Side-chain substitutions in a minibinder against a DUF3310 domain-containing protein

The target was a DUF3310 domain-containing protein, represented by this sequence: MNKDMVNHPNHYNKGKYEVIDVIEDWGLGFSLGNAIKYIARCEHKGNKKQDLEKAIFYLKRELEKEE

The starting minibinder had this sequence: PSLPERFIELVGDIRDVLRENGMFLLADDAYFAYNYLRRVHRLGASLGEFIAAVNNVIEGFEDDAAEADDPTILNAALRALRRARRELRRLYAQ

In silico complex, binder last:
Amino acid sequence: MNKDMVNHPNHYNKGKYEVIDVIEDWGLGFSLGNAIKYIARCEHKGNKKQDLEKAIFYLKRELEKEE
Amino acid sequence: PSLPERFIELVGDIRDVLRENGMFLLADDAYFAYNYLRRVHRLGASLGEFIAAVNNVIEGFEDDAAEADDPTILNAALRALRRARRELRRLYAQ
């Protein structure tokens, strides 16, 4: 992997915005921020099922706080 | 630097170690955790609130380690993070 991908992995830079900036702009906490991160990552890694499972895990964690 | 600031710097150091070892997805996880803690701290979190955020970060790294084929670096990172959390908890208990 070349050095340019170390600082800005291509899997996050497909669109206009970096996912970290969206998470901060929307004021998302840890669980919702992680869920968004894994959603943004899932089409770019060749392991979409695992990324979707992680996103679901963090959504469930956030949902548990609503009890 | 304060204990919360030292914890944040430790997470940044962990990101750098992961990146230098070619563990780029895990380095992204550390980068997320770093920015999360910085935001929580900059927004004026109490020490108790910061420790709750630290718990979230450590649990995230624990989940990463449980899924890793070779968790050696993550386990070393977790030992350091747990030591730093104990110092935060001692300060909070005073």
């Amino acid at each position: 992997m070349n050095k340019d991908m170390v600082n800005h992995p291509n899997h996050y830079n497909k669109g206009k915005y970096e996912v970290i900036d969206v998470i901060e702009d929307w004021g998302l906490g840890f669980s919702l921020g992680n869920a968004i991160k894994y959603i943004a990552r899932c089409e770019h890694k060749g392991n979409k099922k695992q990324d979707l499972e992680k996103a679901i895990f963090y959504l469930k964690r956030e949902l548990e706080k609503e009890e | 630097p304060s204990l919360p600031e030292r914890f944040i710097e430790l997470v940044g150091d962990i990101r750098d170690v992961l990146r230098e070892n070619g563990m780029f997805l895990l380095a992204d996880d550390a980068y997320f955790a770093y920015n999360y803690l910085r935001r929580v701290h900059r927004l004026g979190a109490s020490l108790g609130e910061f420790i709750a955020a630290v718990n979230n970060v450590i649990e995230g790294f624990e989940d990463d380690a449980a899924e890793a084929d070779d968790p050696t670096i993550l386990n070393a990172a977790l030992r350091a993070l747990r030591r730093a959390r104990r110092e935060l908890r001692r300060l909070y208990a005073q």

All structures and binding effects described here were predicted by computation, and none was measured in a laboratory.

(1) The first mutant of the binder was D28→K + F32→W. D28 had no steady partner, whereas F32 lay against target I20, I23, F30, G33, N34 and K37. The direction of predicted binding was downward, and the starting design remained the parent. The mutant could not be placed on the target with confidence. A larger ring may have crowded the site, or lysine may have been repelled by nearby target R41, but the two effects could not be separated.

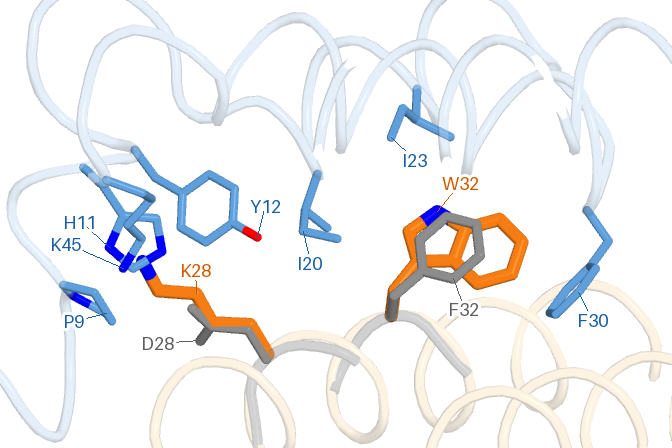
Binder F32→W + D28→K laid onto the parent's pose near target Y12, I20, I23 and F30, with old side chains gray, new ones orange and target residues blue. Throughout, dashed lines are the polar contacts of just the one model drawn; only those that persist from model to model count as bonds in the text.

(2) D28→L + R39→W replaced the same aspartate and an arginine that rested on target E24 and hydrogen-bonded to the backbone of target L28. With both in place, the target was predicted to be engaged less well than by the parent. No reliable pose emerged. Loss of the arginine's hydrogen bond and charge was a plausible cause, although the leucine may also have contributed.

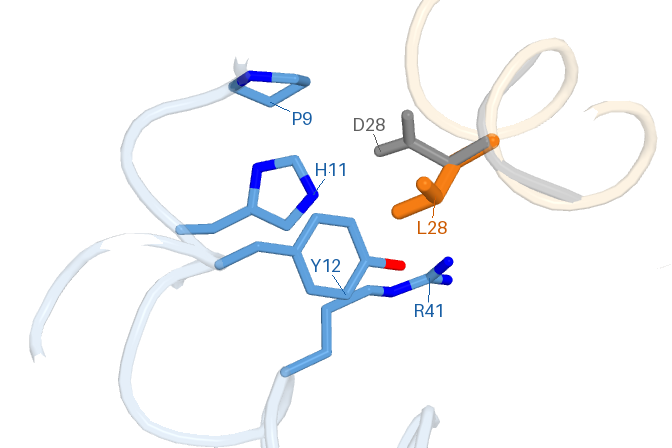
Binder D28→L laid onto the parent's pose, with target P9, H11, Y12 and R41.

(3) L25→F + N56→W put aromatic rings where L25 had met target R41 and K45 and where N56 had met target F30. Against the target, this mutant performed worse than the parent in the prediction. Its placement was uncertain, so it could only be inferred that one or both rings were too bulky.

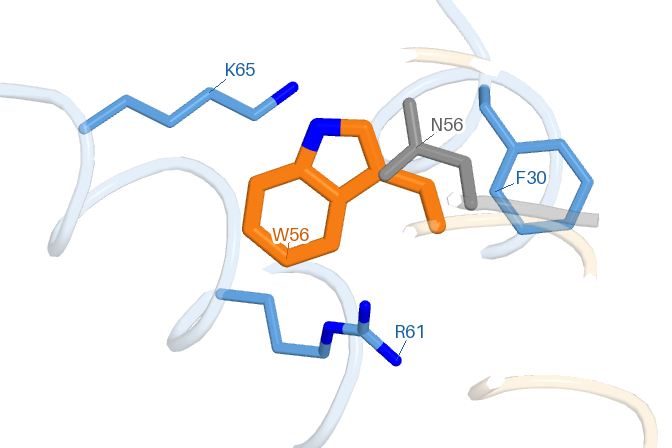
Binder N56→W with target F30, R61 and K65.

(4) L25→E changed only the leucine lying against target R41 and K45. Predicted binding moved in neither direction, and the parent was kept. The glutamate merely grazed target R41. General attraction to this basic patch may have offset the lost nonpolar contact.

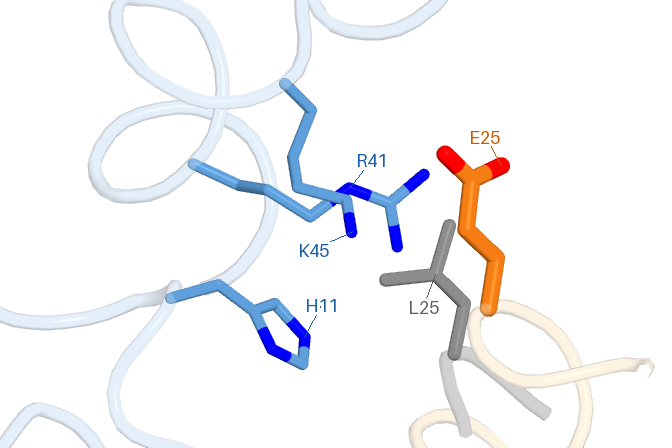
Binder L25→E with target H11, R41 and K45.

(5) E67→H replaced a glutamate in the binder's third helix that formed a salt bridge with target K54. With histidine in place, the modelled target was engaged about as well as by the parent, which was retained. H67 made only glancing contact with target Q50 and K54, suggesting that the bridge had contributed little.

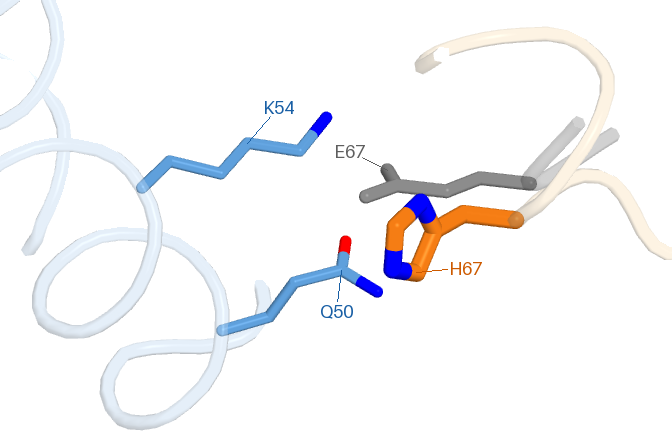
Binder E67→H with target Q50 and K54.

(6) R19→E + N56→E altered a first-helix arginine with no steady contact and the third-helix asparagine beside target F30. This mutant was predicted to perform far better than the parent, and it became the new parent. The pose shifted. E56 stayed against target F30 and formed a salt bridge with target K65, while E19 brushed target H8. Elsewhere, binder D28 paired with target R41, and binder D29 settled against target Y38. The added negative charge probably suited the target's lysines and arginines, though neither substitution was tested alone.

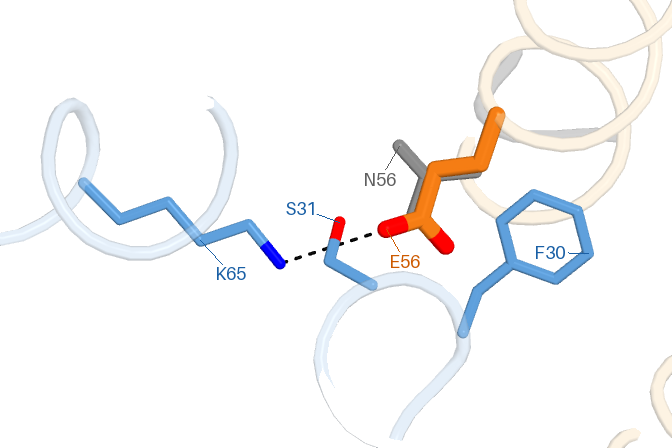
Binder N56→E with target F30, S31 and K65.

(7) F24→E + A33→S lay in the second helix, where F24 had no steady partner and A33 scarcely reached target F30. The direction of predicted binding was upward, and both substitutions were carried forward. E24 formed a salt bridge with target K45, while S33 remained at the fringe of target F30. Binder D28 gained a hydrogen bond to target H8, and binder D63 switched its salt bridge from target K54 to R61. The new charge pair at position 24 offered a likely explanation, but its share was not isolated.

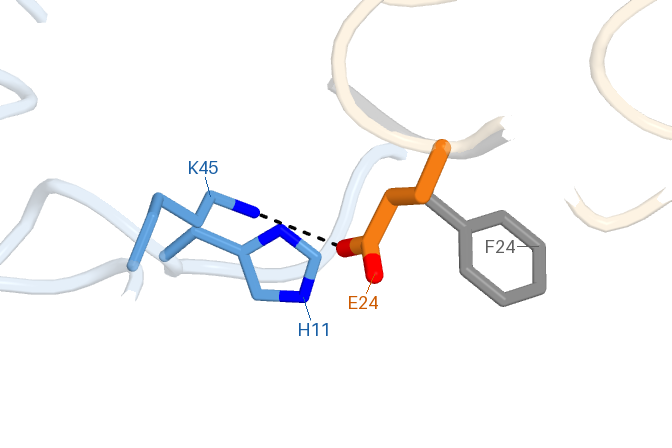
Binder F24→E with target H11 and K45.

(8) R15→K exchanged basic residues at a first-helix position without steady target contact. With lysine in place, predicted engagement matched that of the parent, and the substitution was not kept. K15 lightly touched target V6, and binder D28 lost hydrogen bonds to target H8 and Y12. Those bonds were apparently dispensable here.

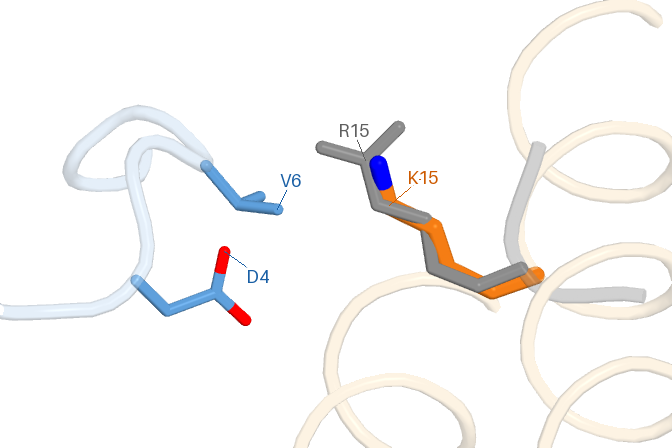
Binder R15→K with target D4 and V6.

(9) N35→E replaced a second-helix asparagine that just reached target I20 and E24. In the prediction, the mutant performed on par with the parent, which stayed unchanged. E35 lay more fully against target I20, but any benefit may have been cancelled by placing a carboxylate near target E24.

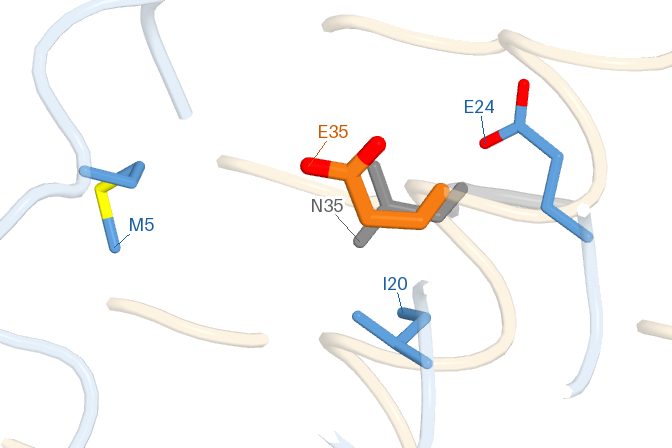
Binder N35→E with target M5, I20 and E24.

(10) L25→D removed a leucine that now contacted target R41, K45 and N47 and hydrogen-bonded through its backbone to R41. Predicted binding went steeply downward, and leucine was retained. D25 still met target R41 and formed a salt bridge with target K45, but the backbone bond and the N47 contact were gone. Binder D28 lost its bonds to target H8 and Y12, binder D63 returned from target R61 to K54, and binder Y31 gained contact with target I20. Glutamate had been tolerated here in an earlier parent, so charge alone seemed an insufficient cause. Aspartate's shorter reach, its poor fit to a helix or the now acidic neighbour, binder E24, may have mattered.

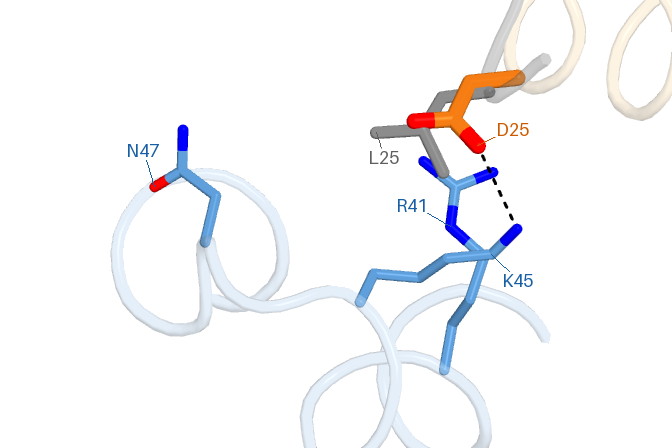
Binder L25→D with target R41, K45 and N47.

(11) E56→L replaced the glutamate that leaned on target F30 and paired with target K65. With leucine in place, the target was predicted to be engaged about as well as by the parent, and glutamate stayed. L56 preserved the F30 contact without the salt bridge, and binder D63 lost its bridge to target R61. Either these bridges mattered little, or a nonpolar side chain against the aromatic ring made up for them.

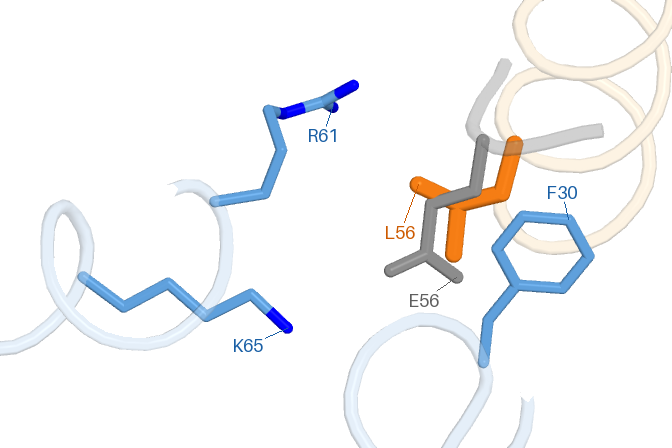
Binder E56→L with target F30, R61 and K65.

(12) F32→W, this time alone, enlarged the ring seated among target I20, I23, F30, G33, N34 and K37. The mutant performed far worse than the parent in the prediction. W32 touched target V19, I20, I23 and K37 but no longer F30, G33 or N34. Binder D28 lost its bond to target H8, and binder D63 traded target R61 for K54. The indole was probably too large for the hollow over target G33, where the absence of a side chain left room for a phenyl ring.

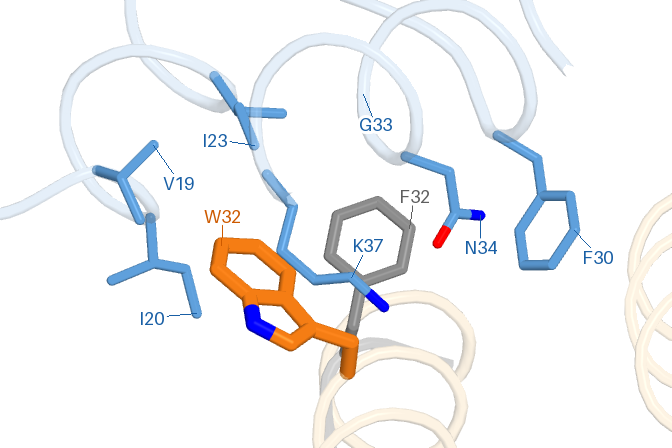
Binder F32→W with target V19, I20, I23, F30, G33, N34 and K37.

(13) F32→H put a smaller, polar ring into the same largely nonpolar site. The direction of predicted binding was downward, and phenylalanine was kept. H32 retained only target K37, while binder L25 lost contact with target N47 and binder D28 lost its bond to target H8. Histidine seemed to lack the size and hydrophobic surface needed to fill the site.

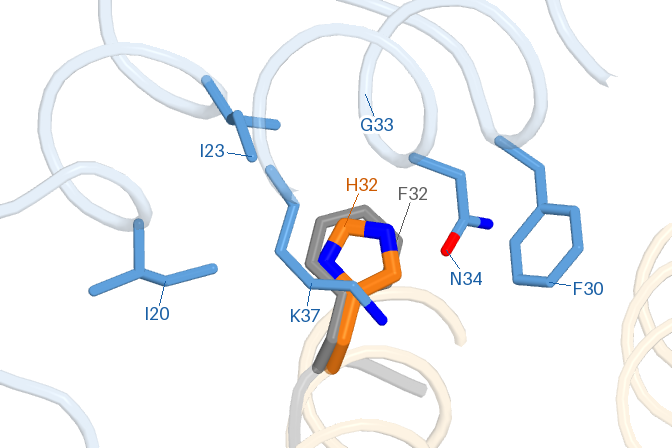
Binder F32→H with target I20, I23, F30, G33, N34 and K37.

(14) G12→Y + E56→S changed a first-helix glycine without steady contact and the glutamate that met target F30 and K65. With this pair in place, predicted engagement was poorer than the parent's. The new tyrosine found no steady partner, S56 kept target F30 but lost the salt bridge, and binder D63 moved from target R61 to K54. Serine perhaps offered neither glutamate's charge nor leucine's nonpolar surface, although the tyrosine could also have disturbed the binder itself.

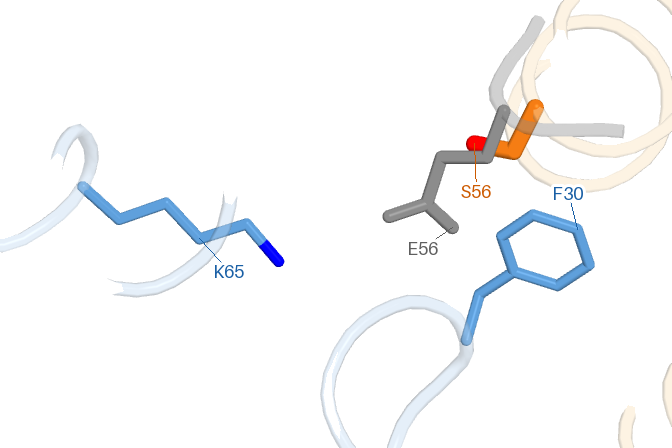
Binder E56→S with target F30 and K65.

(15) E9→W replaced a first-helix glutamate that formed a salt bridge with target K3. The mutant's computed performance was on par with the parent's, and it was not adopted. W9 lay against target M1 instead. One peripheral contact near the end of the target chain had apparently been exchanged for another of similar worth.

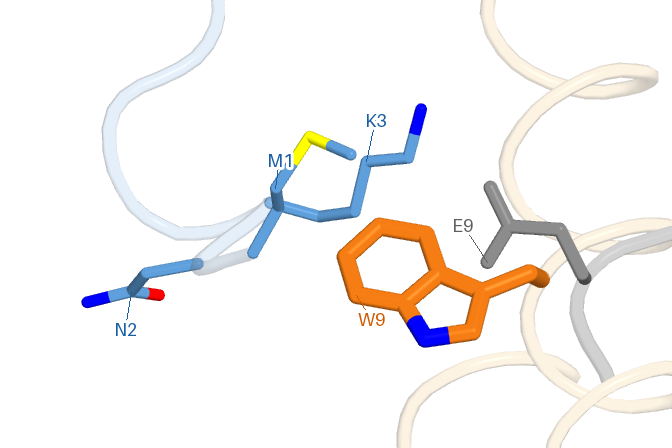
Binder E9→W with target M1, N2 and K3.

(16) N35→R returned to the asparagine at the edge of target I20 and E24. Predicted binding moved upward, and the mutant became the parent. R35 ran along target I20 and formed salt bridges with target D21 and E24. Binder R38 gained a bridge to target D4, while binder R39 lost a hydrogen bond to the backbone of target I23. Glutamate had also reached I20 without benefit, so the gain probably came from presenting a positive charge to the two target acids.

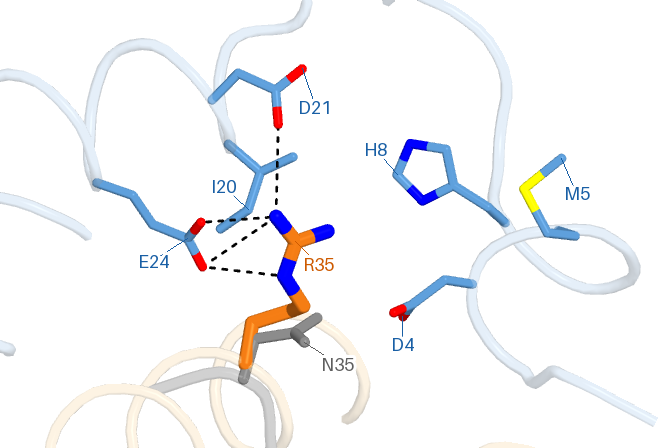
Binder N35→R with target D4, I20, D21 and E24.

(17) D64→L removed a third-helix salt bridge to target K54. With leucine in place, the target was predicted to be engaged better than by the parent, and the substitution was carried forward. L64 only skimmed target Y38 and K54. Binder E59 gained close contact with target R61, while binder D13, D16 and Y34 all lost contact with target K3. These changes did not readily explain the gain, though leucine's greater preference for helices may have helped.

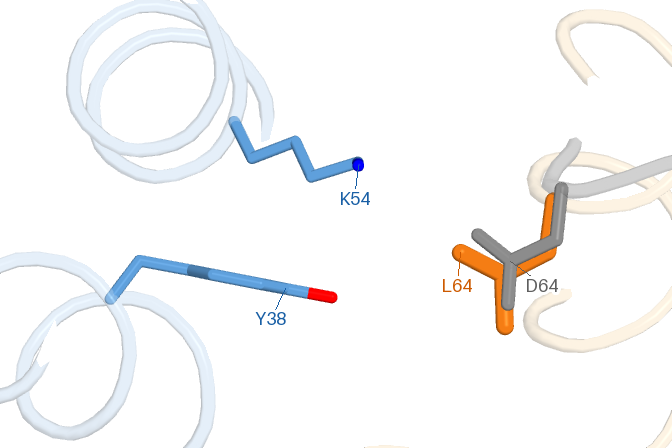
Binder D64→L with target Y38 and K54.

(18) F32→H + N75→Y changed the phenylalanine seated against target I20, F30 and their neighbours, along with a fourth-helix asparagine that had no steady contact. The mutant was predicted to perform worse than the parent. H32 touched target I20 and K37 and hydrogen-bonded to target Y12, while Y75 found no partner. Binder D13 and D16 regained target K3 and binder E24 met target H11, but binder L25 and D29 lost contact with target N47 and Y38, respectively. As with histidine alone, incomplete filling of the phenylalanine's site was the likely cause.

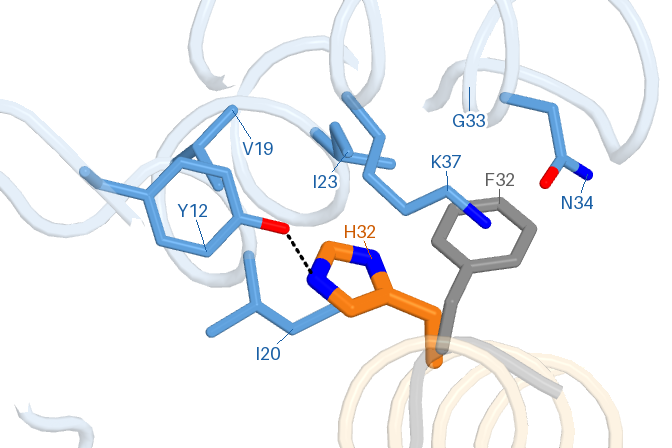
Binder F32→H with target Y12, I20, I23, G33 and K37.

(19) E19→D shortened a first-helix acid that by now had no steady target contact. Predicted binding showed no clear movement, and the parent was kept. D19 likewise touched nothing consistently, so the length of this side chain probably mattered little.

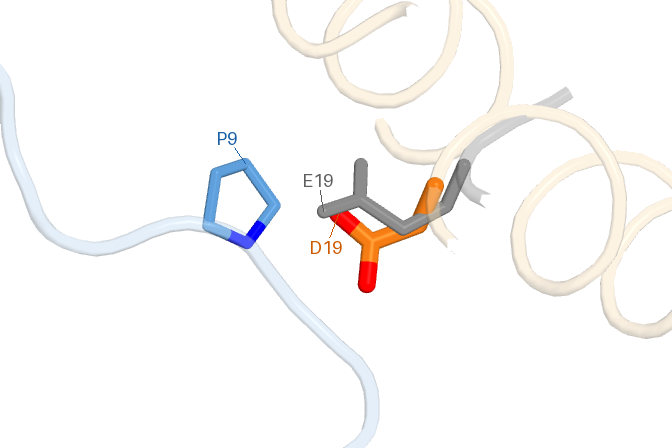
Binder E19→D with target P9.

The best design overall was mutant 17, which carried R19→E + F24→E + A33→S + N35→R + N56→E + D64→L. Its interface was modelled with confidence, and its predicted binding was far better than that of the starting design.

Its sequence was: PSLPERFIELVGDIRDVLEENGMELLADDAYFSYRYLRRVHRLGASLGEFIAAVNEVIEGFEDLAAEADDPTILNAALRALRRARRELRRLYAQ

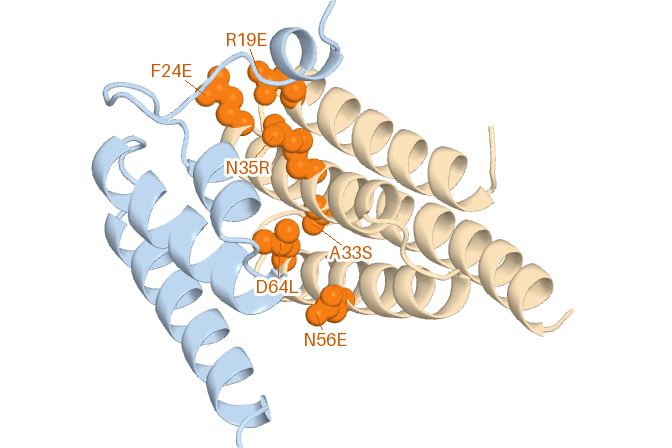
The whole final complex, with the target pale blue, the binder pale orange and side chains that differ from the start shown as orange spheres.

The predictions favored an interface carried by the binder's second helix, with phenylalanine at position 32 seated among target I20, I23, F30, G33, N34 and K37. On one side, leucine at binder position 25 lay against target R41, K45 and N47, and acids met the target's basic residues: binder D28 paired with R41, and binder D29 with K37 and R41. On the other side, arginine was favored at binder position 35, facing target D21 and E24, while binder R39 bonded to the backbone of target L28.

Binder Y36, E56 and V57 gathered around target F30, with glutamate or leucine serving about equally at position 56. The third-helix acids E59 and D63 paired with target R61. Salt bridges to target K54 appeared dispensable, and leucine was preferred to aspartate at binder position 64. Glutamates at positions 19 and 24 and serine at 33 were favored only as parts of paired substitutions.

The predictions weighed most heavily against tryptophan at binder position 32 and aspartate at 25, and plainly against histidine at 32. Lysine or leucine at 28, aromatic rings at 25, 39 or 56, and serine at 56 were also suspect, although each appeared only in a double mutant. Overall, they favored matching the target's charges around the nonpolar contacts while preserving the close fit of binder F32 and L25.